# A nanobody against SctL

The target was SctL, a type III secretion protein from Bacillota, or possibly one domain of it. The site lay in the C-terminal half of the chain, where helices and strands meet ahead of the tail.

Target sequence: MPSLYKHVAVDTASKVNIPIAEVKTAPLQLNPGDDVLEMALQIRAEALFQEKWEAAQLELAMERGRLLAEVDAERERVRAVAEREGFEAGASRAQAEAQALMLQVQESYAVLEADRVRFIEGSRQQIVDLVVTTAEHFMHEQMQRVPELLLNMVARAIQELVSRRKVCIFVNPNRVETVSAYSYLLPGTADGNEVLIRPDPSLDLESFRVEDDSGAIVASLTEHMKIMRQVQADD

Starting nanobody: QVQLQESGGGLVQAGGSLRLSCAASGSITRMNPMGWYRQAPGKQREFVAISLLGLTKYAGSVKGRFTISRDNAKNTVYLQMNSLEPEDTAVYYCNVQLGLLGYWGQGTQVTVSA

Co-folded model of the target and the binder:
């Protein structure tokens, strides 16, 4: 005979977090004749209740499992997005820092190049200044010590002229007599070339200018200093 | 023997350009200053530009408009004159300094019409 008592076994090792109370069937109590029928009806009613309760618990467990899986999937999506965005932000920041550093290097190089150019120009100016100053002092000393140097320089200047057919020699008015007295020692006088000696009050005692058709040769410490000062002048 | 030959002068309208050349014969090195001077009628000769050892200097009135350059292989100095003005009208002289001896050419006329 089938037992009207239902075995209620709830697997307590279930992995479902929902508290599941074990359902127990109570014995049916029936009158002798009516008791058998009522007991059968009570057993059937408890069995139906137990069946529905177990079905409901299974449905809740399945829905809980599905929702937990959805939460875990969403956590993984959020984590993956955050990691990708963090990597991209870090890479972008590193690139911007590298670009900023490259610009700083370029700017530093431009400053150093400008300093190099300025140093080179300054060094050239100092060398020119030294050469000019030294030459001026030496020539001034020599012209004071050897007055006859003027005649030698005039003769040399005449030899440097291309056309010597008409040569005009300009000297300080106080030197005209000296140069005239020794004019026979000057080149070209023996060739019948015209040599004129003229005063020029703008020339100092140790200066001269020799002219012909093609140009002029000037020996003047004052004029030399004016020309060299052009090289020394600030821009 | 040093001889200077200026060329390139002429008549030009205001705002125009000219290039002067001065070829020097003889023993000229980059250690010898070469330069340009000018003299307007009734005025004293005035400095324009000079070159020595790659250093160039200009008069204030021509700075930015005139450029001196030098070809040491040809012993030639050039003056590029841009944005010419009527007051630039003058005879332009080339100069070379060999110690105290200054060599001057005959000059070349530059005339700038308004």
């Amino acid at each position: 005979m089938p037992s009207l008592y239902k075995h209620v076994a709830v697997d307590t090792a279930s992995k479902v977090n929902i508290p599941i109370a074990e359902v127990k069937t109570a014995p049916l109590q029936l009158n002798p004749g009516d008791d058998v029928l009522e007991m059968a009806l009570q057993i059937r009613a408890e069995a139906l209740f137990q069946e529905k309760w177990e079905a409901a618990q299974l449905e809740l467990a399945m829905e809980r499992g599905r929702l937990l899986a959805e939460v875990d999937a969403e956590r993984e999506r959020v984590r993956a997005v955050a990691e990708r965005e963090g990597f991209e932000a870090g890479a972008s920041r590193a690139q911007a820092e590298a670009q900023a550093l490259m610009l700083q290097v370029q700017e530093s190089y431009a400053v150093l190049e400008a300093d190099r150019v300025r140093f080179i120009e300054g060094s050239r100016q100092q060398i020119v200044d030294l050469v000019v100053t030294t030459a001026e002092h030496f020539m001034h000393e020599q012209m004071q010590r050897v007055p006859e140097l003027l005649l030698n320089m005039v003769a040399r200047a005449i030899q440097e002229l291309v056309s010597r057919r008409k040569v005009c020699i300009f000297v300080n008015p106080n030197r005209v007599e000296t140069v005239s007295a020794y004019s026979y020692l000057l080149p070209g006088t023996a060739d019948g070339n015209e040599v004129l000696i003229r005063p020029d009050p703008s020339l100092d005692l140790e200066s001269f200018r020799v002219e012909d058709d093609s140009g002029a040769i000037v020996a003047s410490l004052t004029e030399h200093m004016k020309i060299m000062r052009q090289v020394q002048a600030d821009d | 023997q040093v001889q200077l030959q200026e060329s390139g002068g002429g008549l030009v309208q205001a705002g125009g350009s000219l290039r002067l050349s001065c070829a020097a014969s003889g023993s000229i090195t980059r250690m010898n200053p070469m330069g340009w001077y000018r003299q307007a009628p009734g005025k004293q000769r005035e400095f324009v530009a000079i070159s020595l050892l790659g250093l160039t200097k200009y008069a204030g009135s021509v700075k930015g408009r005139f450029t001196i350059s030098r070809d040491n292989a040809k012993n030639t100095v050039y003056l590029q004159m841009n944005s010419l003005e009527p007051e630039d009208t003058a005879v332009y002289y080339c100069n070379v300094q060999l110690g105290l001896l200054g060599y001057w050419g005959q000059g070349t006329q530059v005339t700038v019409s308004a």

Residues are numbered sequentially along each chain, without an antibody numbering scheme. All structures and effects on binding were estimates from a prediction model, and none was measured.

## The binder's CDR2 and CDR3 loops

The first design combined G54A in CDR2 with G99S and Y103R in CDR3. With the starting nanobody as the baseline, these swaps lowered predicted affinity. Neither molecule could be placed reliably on the target, so no contact explained the difference.

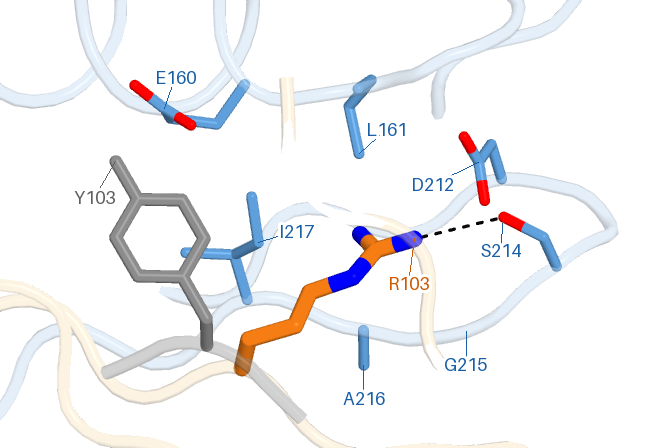
Y103R near target Glu160, Ala216 and Ile217, with the old side chain gray, the new one orange and target residues blue. These views use one predicted model apiece and draw its polar contacts as dashes; the text follows the consensus of the predictions, so the two can differ.

Carrying G54I and Y103R, the binder was impaired in predicted binding. Its placement was again uncertain. Arg103 was common to both designs, but had not been tested alone.

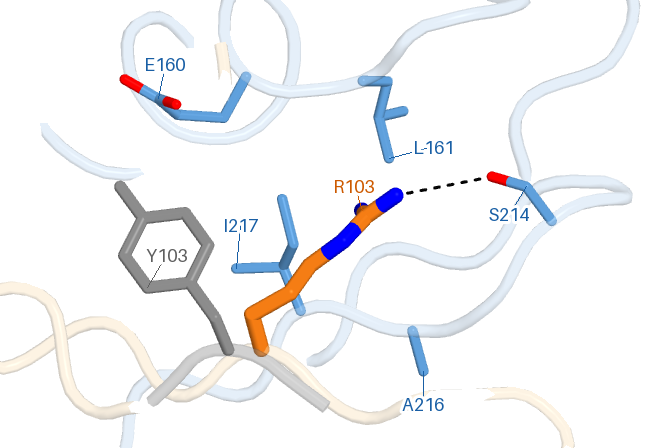
Y103R with target Glu160, Leu161 and Ile217.

The L100F mutant was expected to bind about as well as the start. Exchanging a branched hydrocarbon for an aromatic ring in CDR3 still gave no dependable pose.

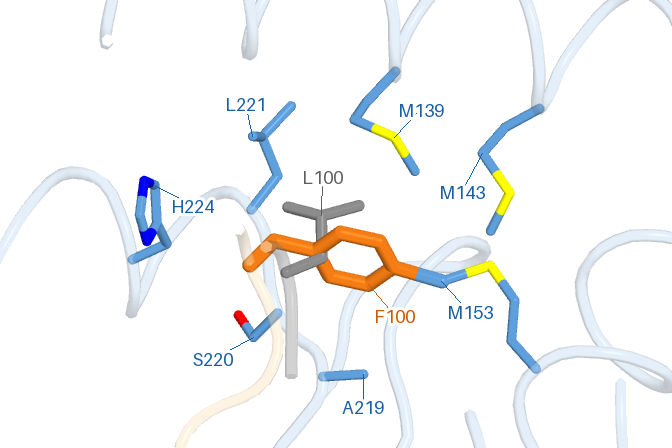
L100F among target Met139, Met143, Met153 and Leu221.

L100I and G102N were examined together, and modelled binding was diminished. They moved a branch closer to the backbone and replaced a flexible glycine, but without a settled pose neither could be singled out.

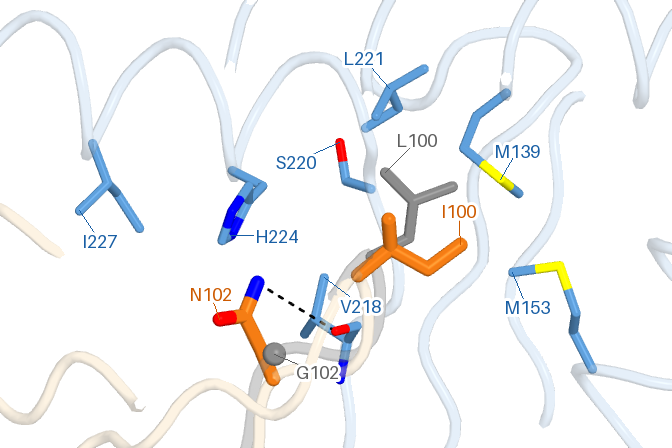
L100I and G102N near target Met139, Val218 and His224.

By the model's reckoning, the G99D, L100Y and G102I variant was a weaker binder than the start. Its position was also unresolved, and the starting sequence remained the best design so far.

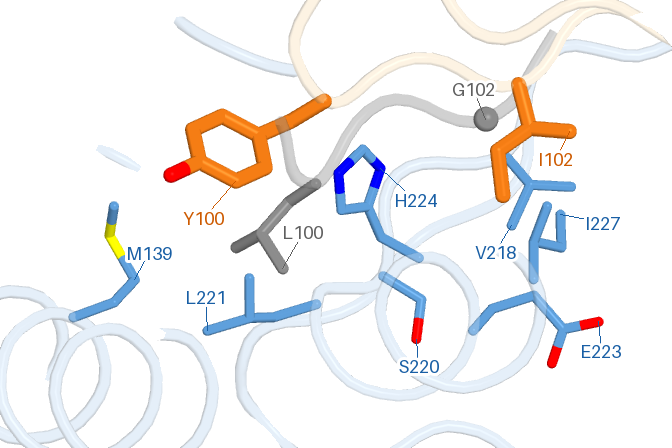
L100Y and G102I near target Met139, Val218 and Leu221.

Predicted binding strength for L100Y alone was higher than for the start, and the swap was kept. A defined pose now emerged, with binder Tyr100 against target Met139, Met153, Ala219, Ser220, Leu221 and His224. This largely hydrophobic patch plausibly suited a ring, since flexible methionines mould well around aromatic groups. Phenylalanine had not helped, however, and the contacts did not explain the advantage of the hydroxyl. The previous design's loss evidently came from G99D, G102I or both.

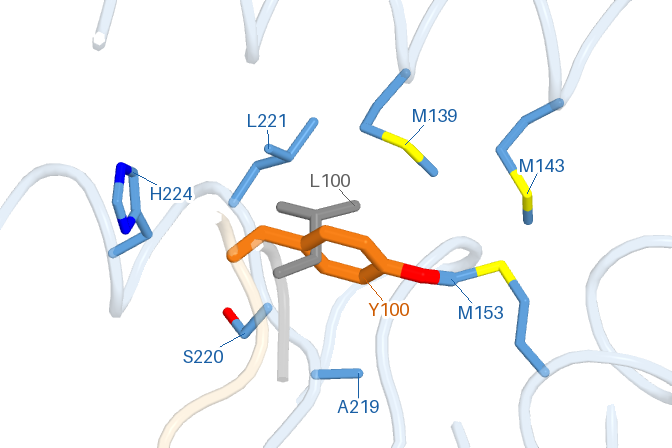
L100Y among target Met139, Met153, Leu221 and His224.

Relative to the best design so far, G54S with G102F sharply lowered predicted affinity, and the pose became unreliable. Binder Gly54 had only grazed target Arg124, whereas Gly102 had made a backbone-to-backbone hydrogen bond with target Val218. Such pairing brings two chains close together and may have left no room for a ring.

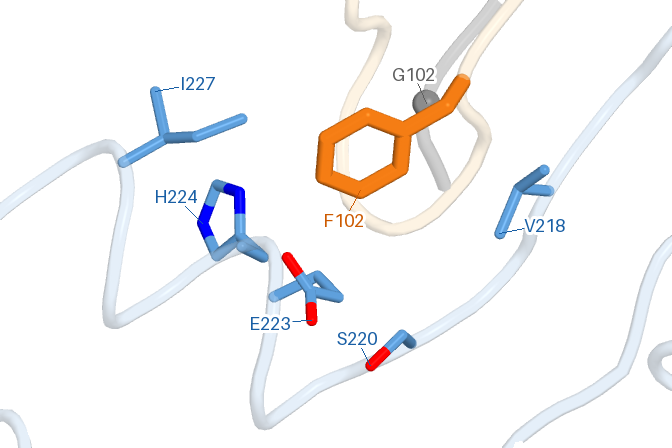
G102F near target Val218, Glu223 and His224.

## The target's tail and strand edge

Carrying K57N in CDR2, the binder was improved in modelled binding, and this became the best design so far. Lys57 had lain against target Gln230 and Val231 and hydrogen-bonded to the backbone of Ala233. Asn57 instead bonded to the backbone of Gln230 and Gln232, while the binder's framework Tyr37 gained contact with Gln230. A shorter polar side chain may have let the tail settle closer.

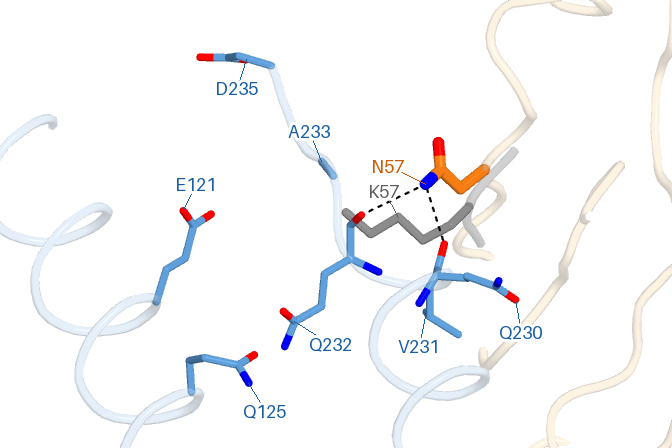
K57N beside target Gln230, Val231, Gln232 and Ala233.

The Y103K mutant was expected to bind less avidly than the best design so far, and was dropped. Binder Tyr103 had rested on target Ile217 and hydrogen-bonded to Glu160. Lysine kept the Ile217 contact but lost the bond, and formed no salt bridge despite its complementary charge. Elsewhere, binder Leu101 gained contact with Ile217, and Tyr100 lost contact with target His224. Tyrosine's rigid ring probably positioned a polar group better than a flexible chain could.

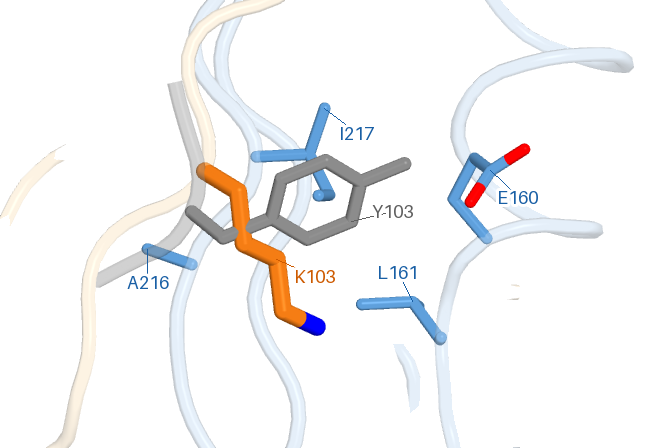
Y103K near target Glu160 and Ile217.

L55I and L101F came next, and predicted binding was enhanced, so both were carried forward. Binder Leu55 had lacked a steady partner, but Ile55 reached target Arg124 and Val231. Leu101 had touched target Ala219, and Phe101 extended that contact to Arg156, Ala157, Phe208 and Ile217, apparently filling a recess between helix and strands. The added packing seemed to outweigh the loss of binder Gly99's backbone hydrogen bond to target His224 and of Tyr100's contacts with Ser220 and His224. Both swaps added contacts, so neither earned sole credit.

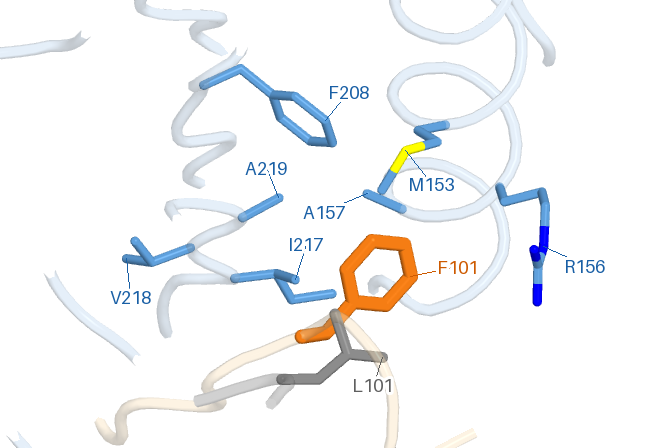
L101F among target Arg156, Ala157, Phe208 and Ile217.

By the model's reckoning, the N57Y and G102F variant was a far weaker binder than the best design so far. No trustworthy pose remained. Bulky rings had replaced two small residues that bonded to target backbone, Asn57 at Gln230 and Gly102 at Val218, and crowding at either could have been responsible.

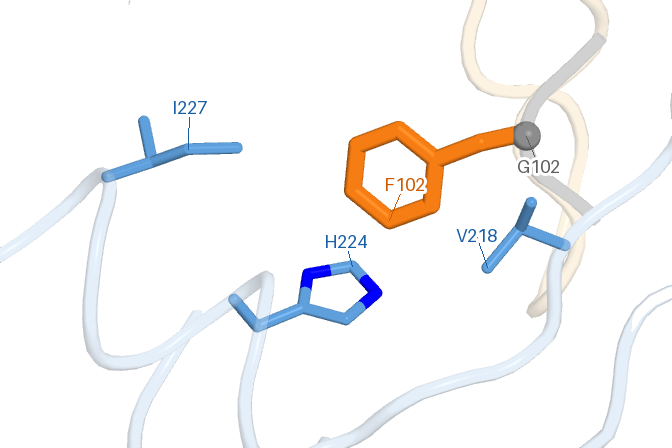
G102F with target Val218, His224 and Ile227.

Predicted binding strength for G54S alone was about level with the best design so far, and the swap was not kept. Neither glycine nor serine touched the target consistently, although binder Ile50 lost its contact with target Gln230. This tolerance suggested that G102F had caused the large drop when the two were paired, albeit in an earlier background.

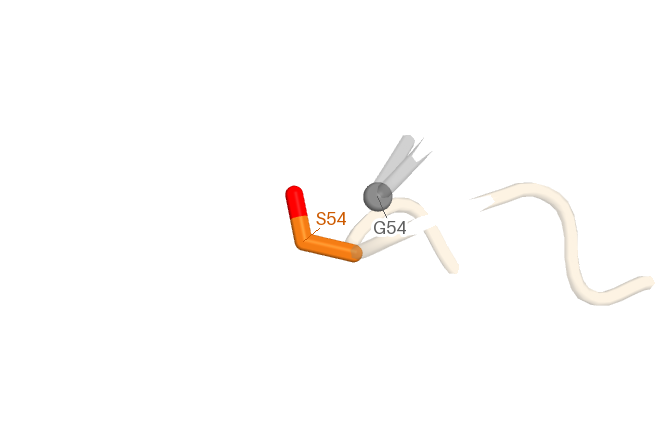
G54S, with no target residue close enough to be drawn.

## The helical face and the rim of the interface

With the best design so far as the baseline, I50F, F101L and Y103M greatly lowered predicted affinity and left the pose undefined. Binder Ile50 had fitted against target Ile227, Gln230 and Val231, where a ring may have been too large. Leucine reversed the enlargement at position 101, and methionine lacked the hydroxyl that Tyr103 had offered target Glu160. Any of these could have contributed.

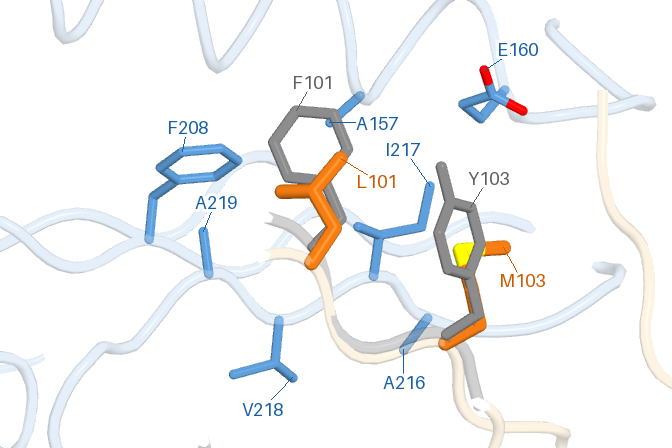
F101L and Y103M near target Ala157, Glu160, Phe208 and Ile217.

Carrying Q97G and G99I, the binder was severely impaired in modelled binding and could no longer be placed with confidence. Binder Gln97 had hydrogen-bonded to target His224 and leaned on both His224 and Ile227, while Gly99 had just brushed His224. Removing the amide and adding bulk nearby may each have disturbed CDR3's fit against this helix.

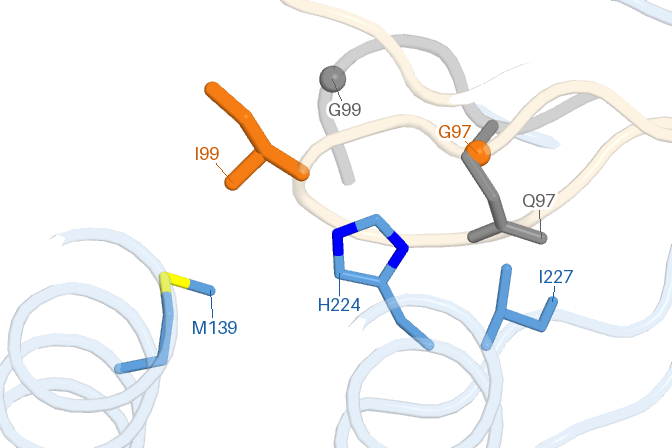
Q97G and G99I near target Met139, His224 and Ile227.

The M31F mutant was expected to bind much as the best design so far did, and was not retained. Neither side chain at this CDR1 position made a lasting target contact, so the ring presumably had nothing to bury itself against.

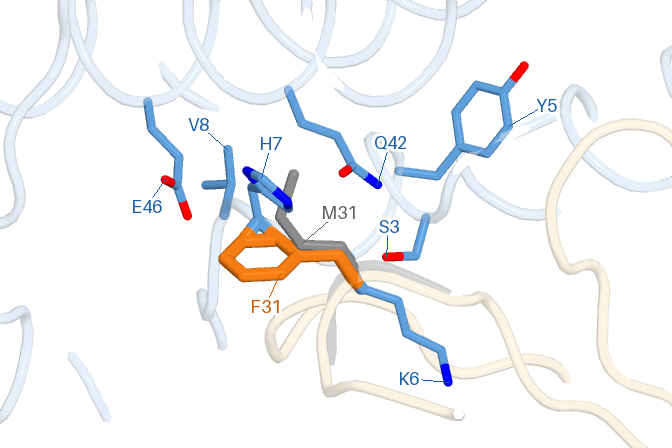
M31F, with the old binder laid onto the new pose, near target Tyr5, Lys6, His7 and Val8.

N57S, Y58H and L98K were examined together. Computed binding was enhanced, and all were kept. Binder Asn57 had by then bonded to the backbone of target Gln230 and touched Ala233, whereas Ser57 bonded to the backbone of both Gln230 and Gln232 and nestled against Gln232. Tyr58 had had no regular partner, but His58 hydrogen-bonded to target Asp234 through both backbone and side chain. Position 98 made no steady contact as leucine or lysine. A better polar fit to the tail was a plausible explanation, though no swap was isolated.

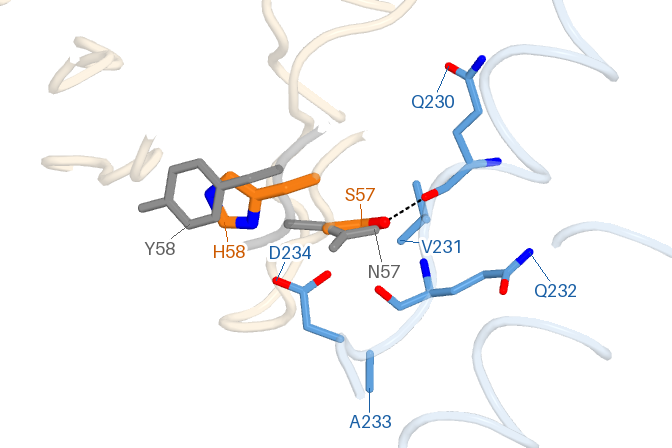
N57S and Y58H along target Gln230, Gln232 and Asp234.

## The assembled interface

The best design overall carried L55I, K57S, Y58H, L98K, L100Y and L101F. It was predicted to bind far better than the start, with moderate confidence in the interface.

Final nanobody: QVQLQESGGGLVQAGGSLRLSCAASGSITRMNPMGWYRQAPGKQREFVAISLLGITSHAGSVKGRFTISRDNAKNTVYLQMNSLEPEDTAVYYCNVQKGYFGYWGQGTQVTVSA

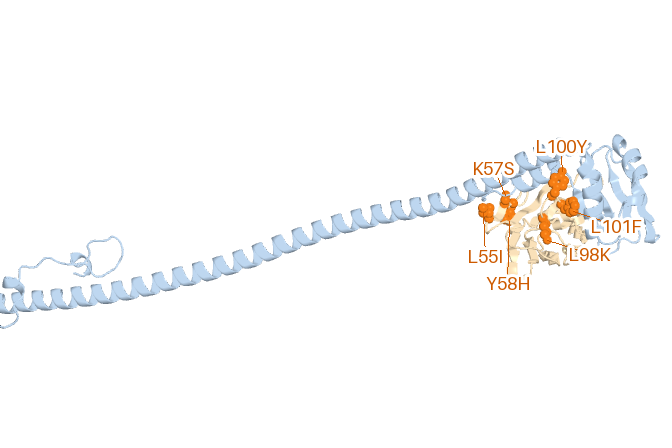
The whole final complex, with the target pale blue, the binder pale orange and side chains that differ from the start as orange spheres.

## What the target wants from a binder

The predictions favored an aromatic CDR3: Tyr100 on the target's Met139, Met143 and Met153 patch, Phe101 beside Ala157 and Ile217, and Tyr103 reaching Glu160. Between these rings, binder Gly102 paired with the backbone of target Val218, and framework Trp104 continued the pairing at Ala216. Binder Gln97 supplied a hydrogen bond to target His224.

Along the target's tail, the predictions favored compact hydrophobic residues, binder Ile50 and Ile55, against Val231. They also favored a short polar side chain at position 57 for the exposed backbone, with His58 meeting target Asp234 and framework Lys63 forming a salt bridge with Asp235.

Lysine in place of Tyr103 was disfavored. Every design that replaced Gly99, Gly102, Gln97 or Ile50, or put a ring at position 57, also lost predicted affinity, though always alongside other swaps. The single swaps at positions 31 and 54, which had no steady target contact, offered no predicted gain.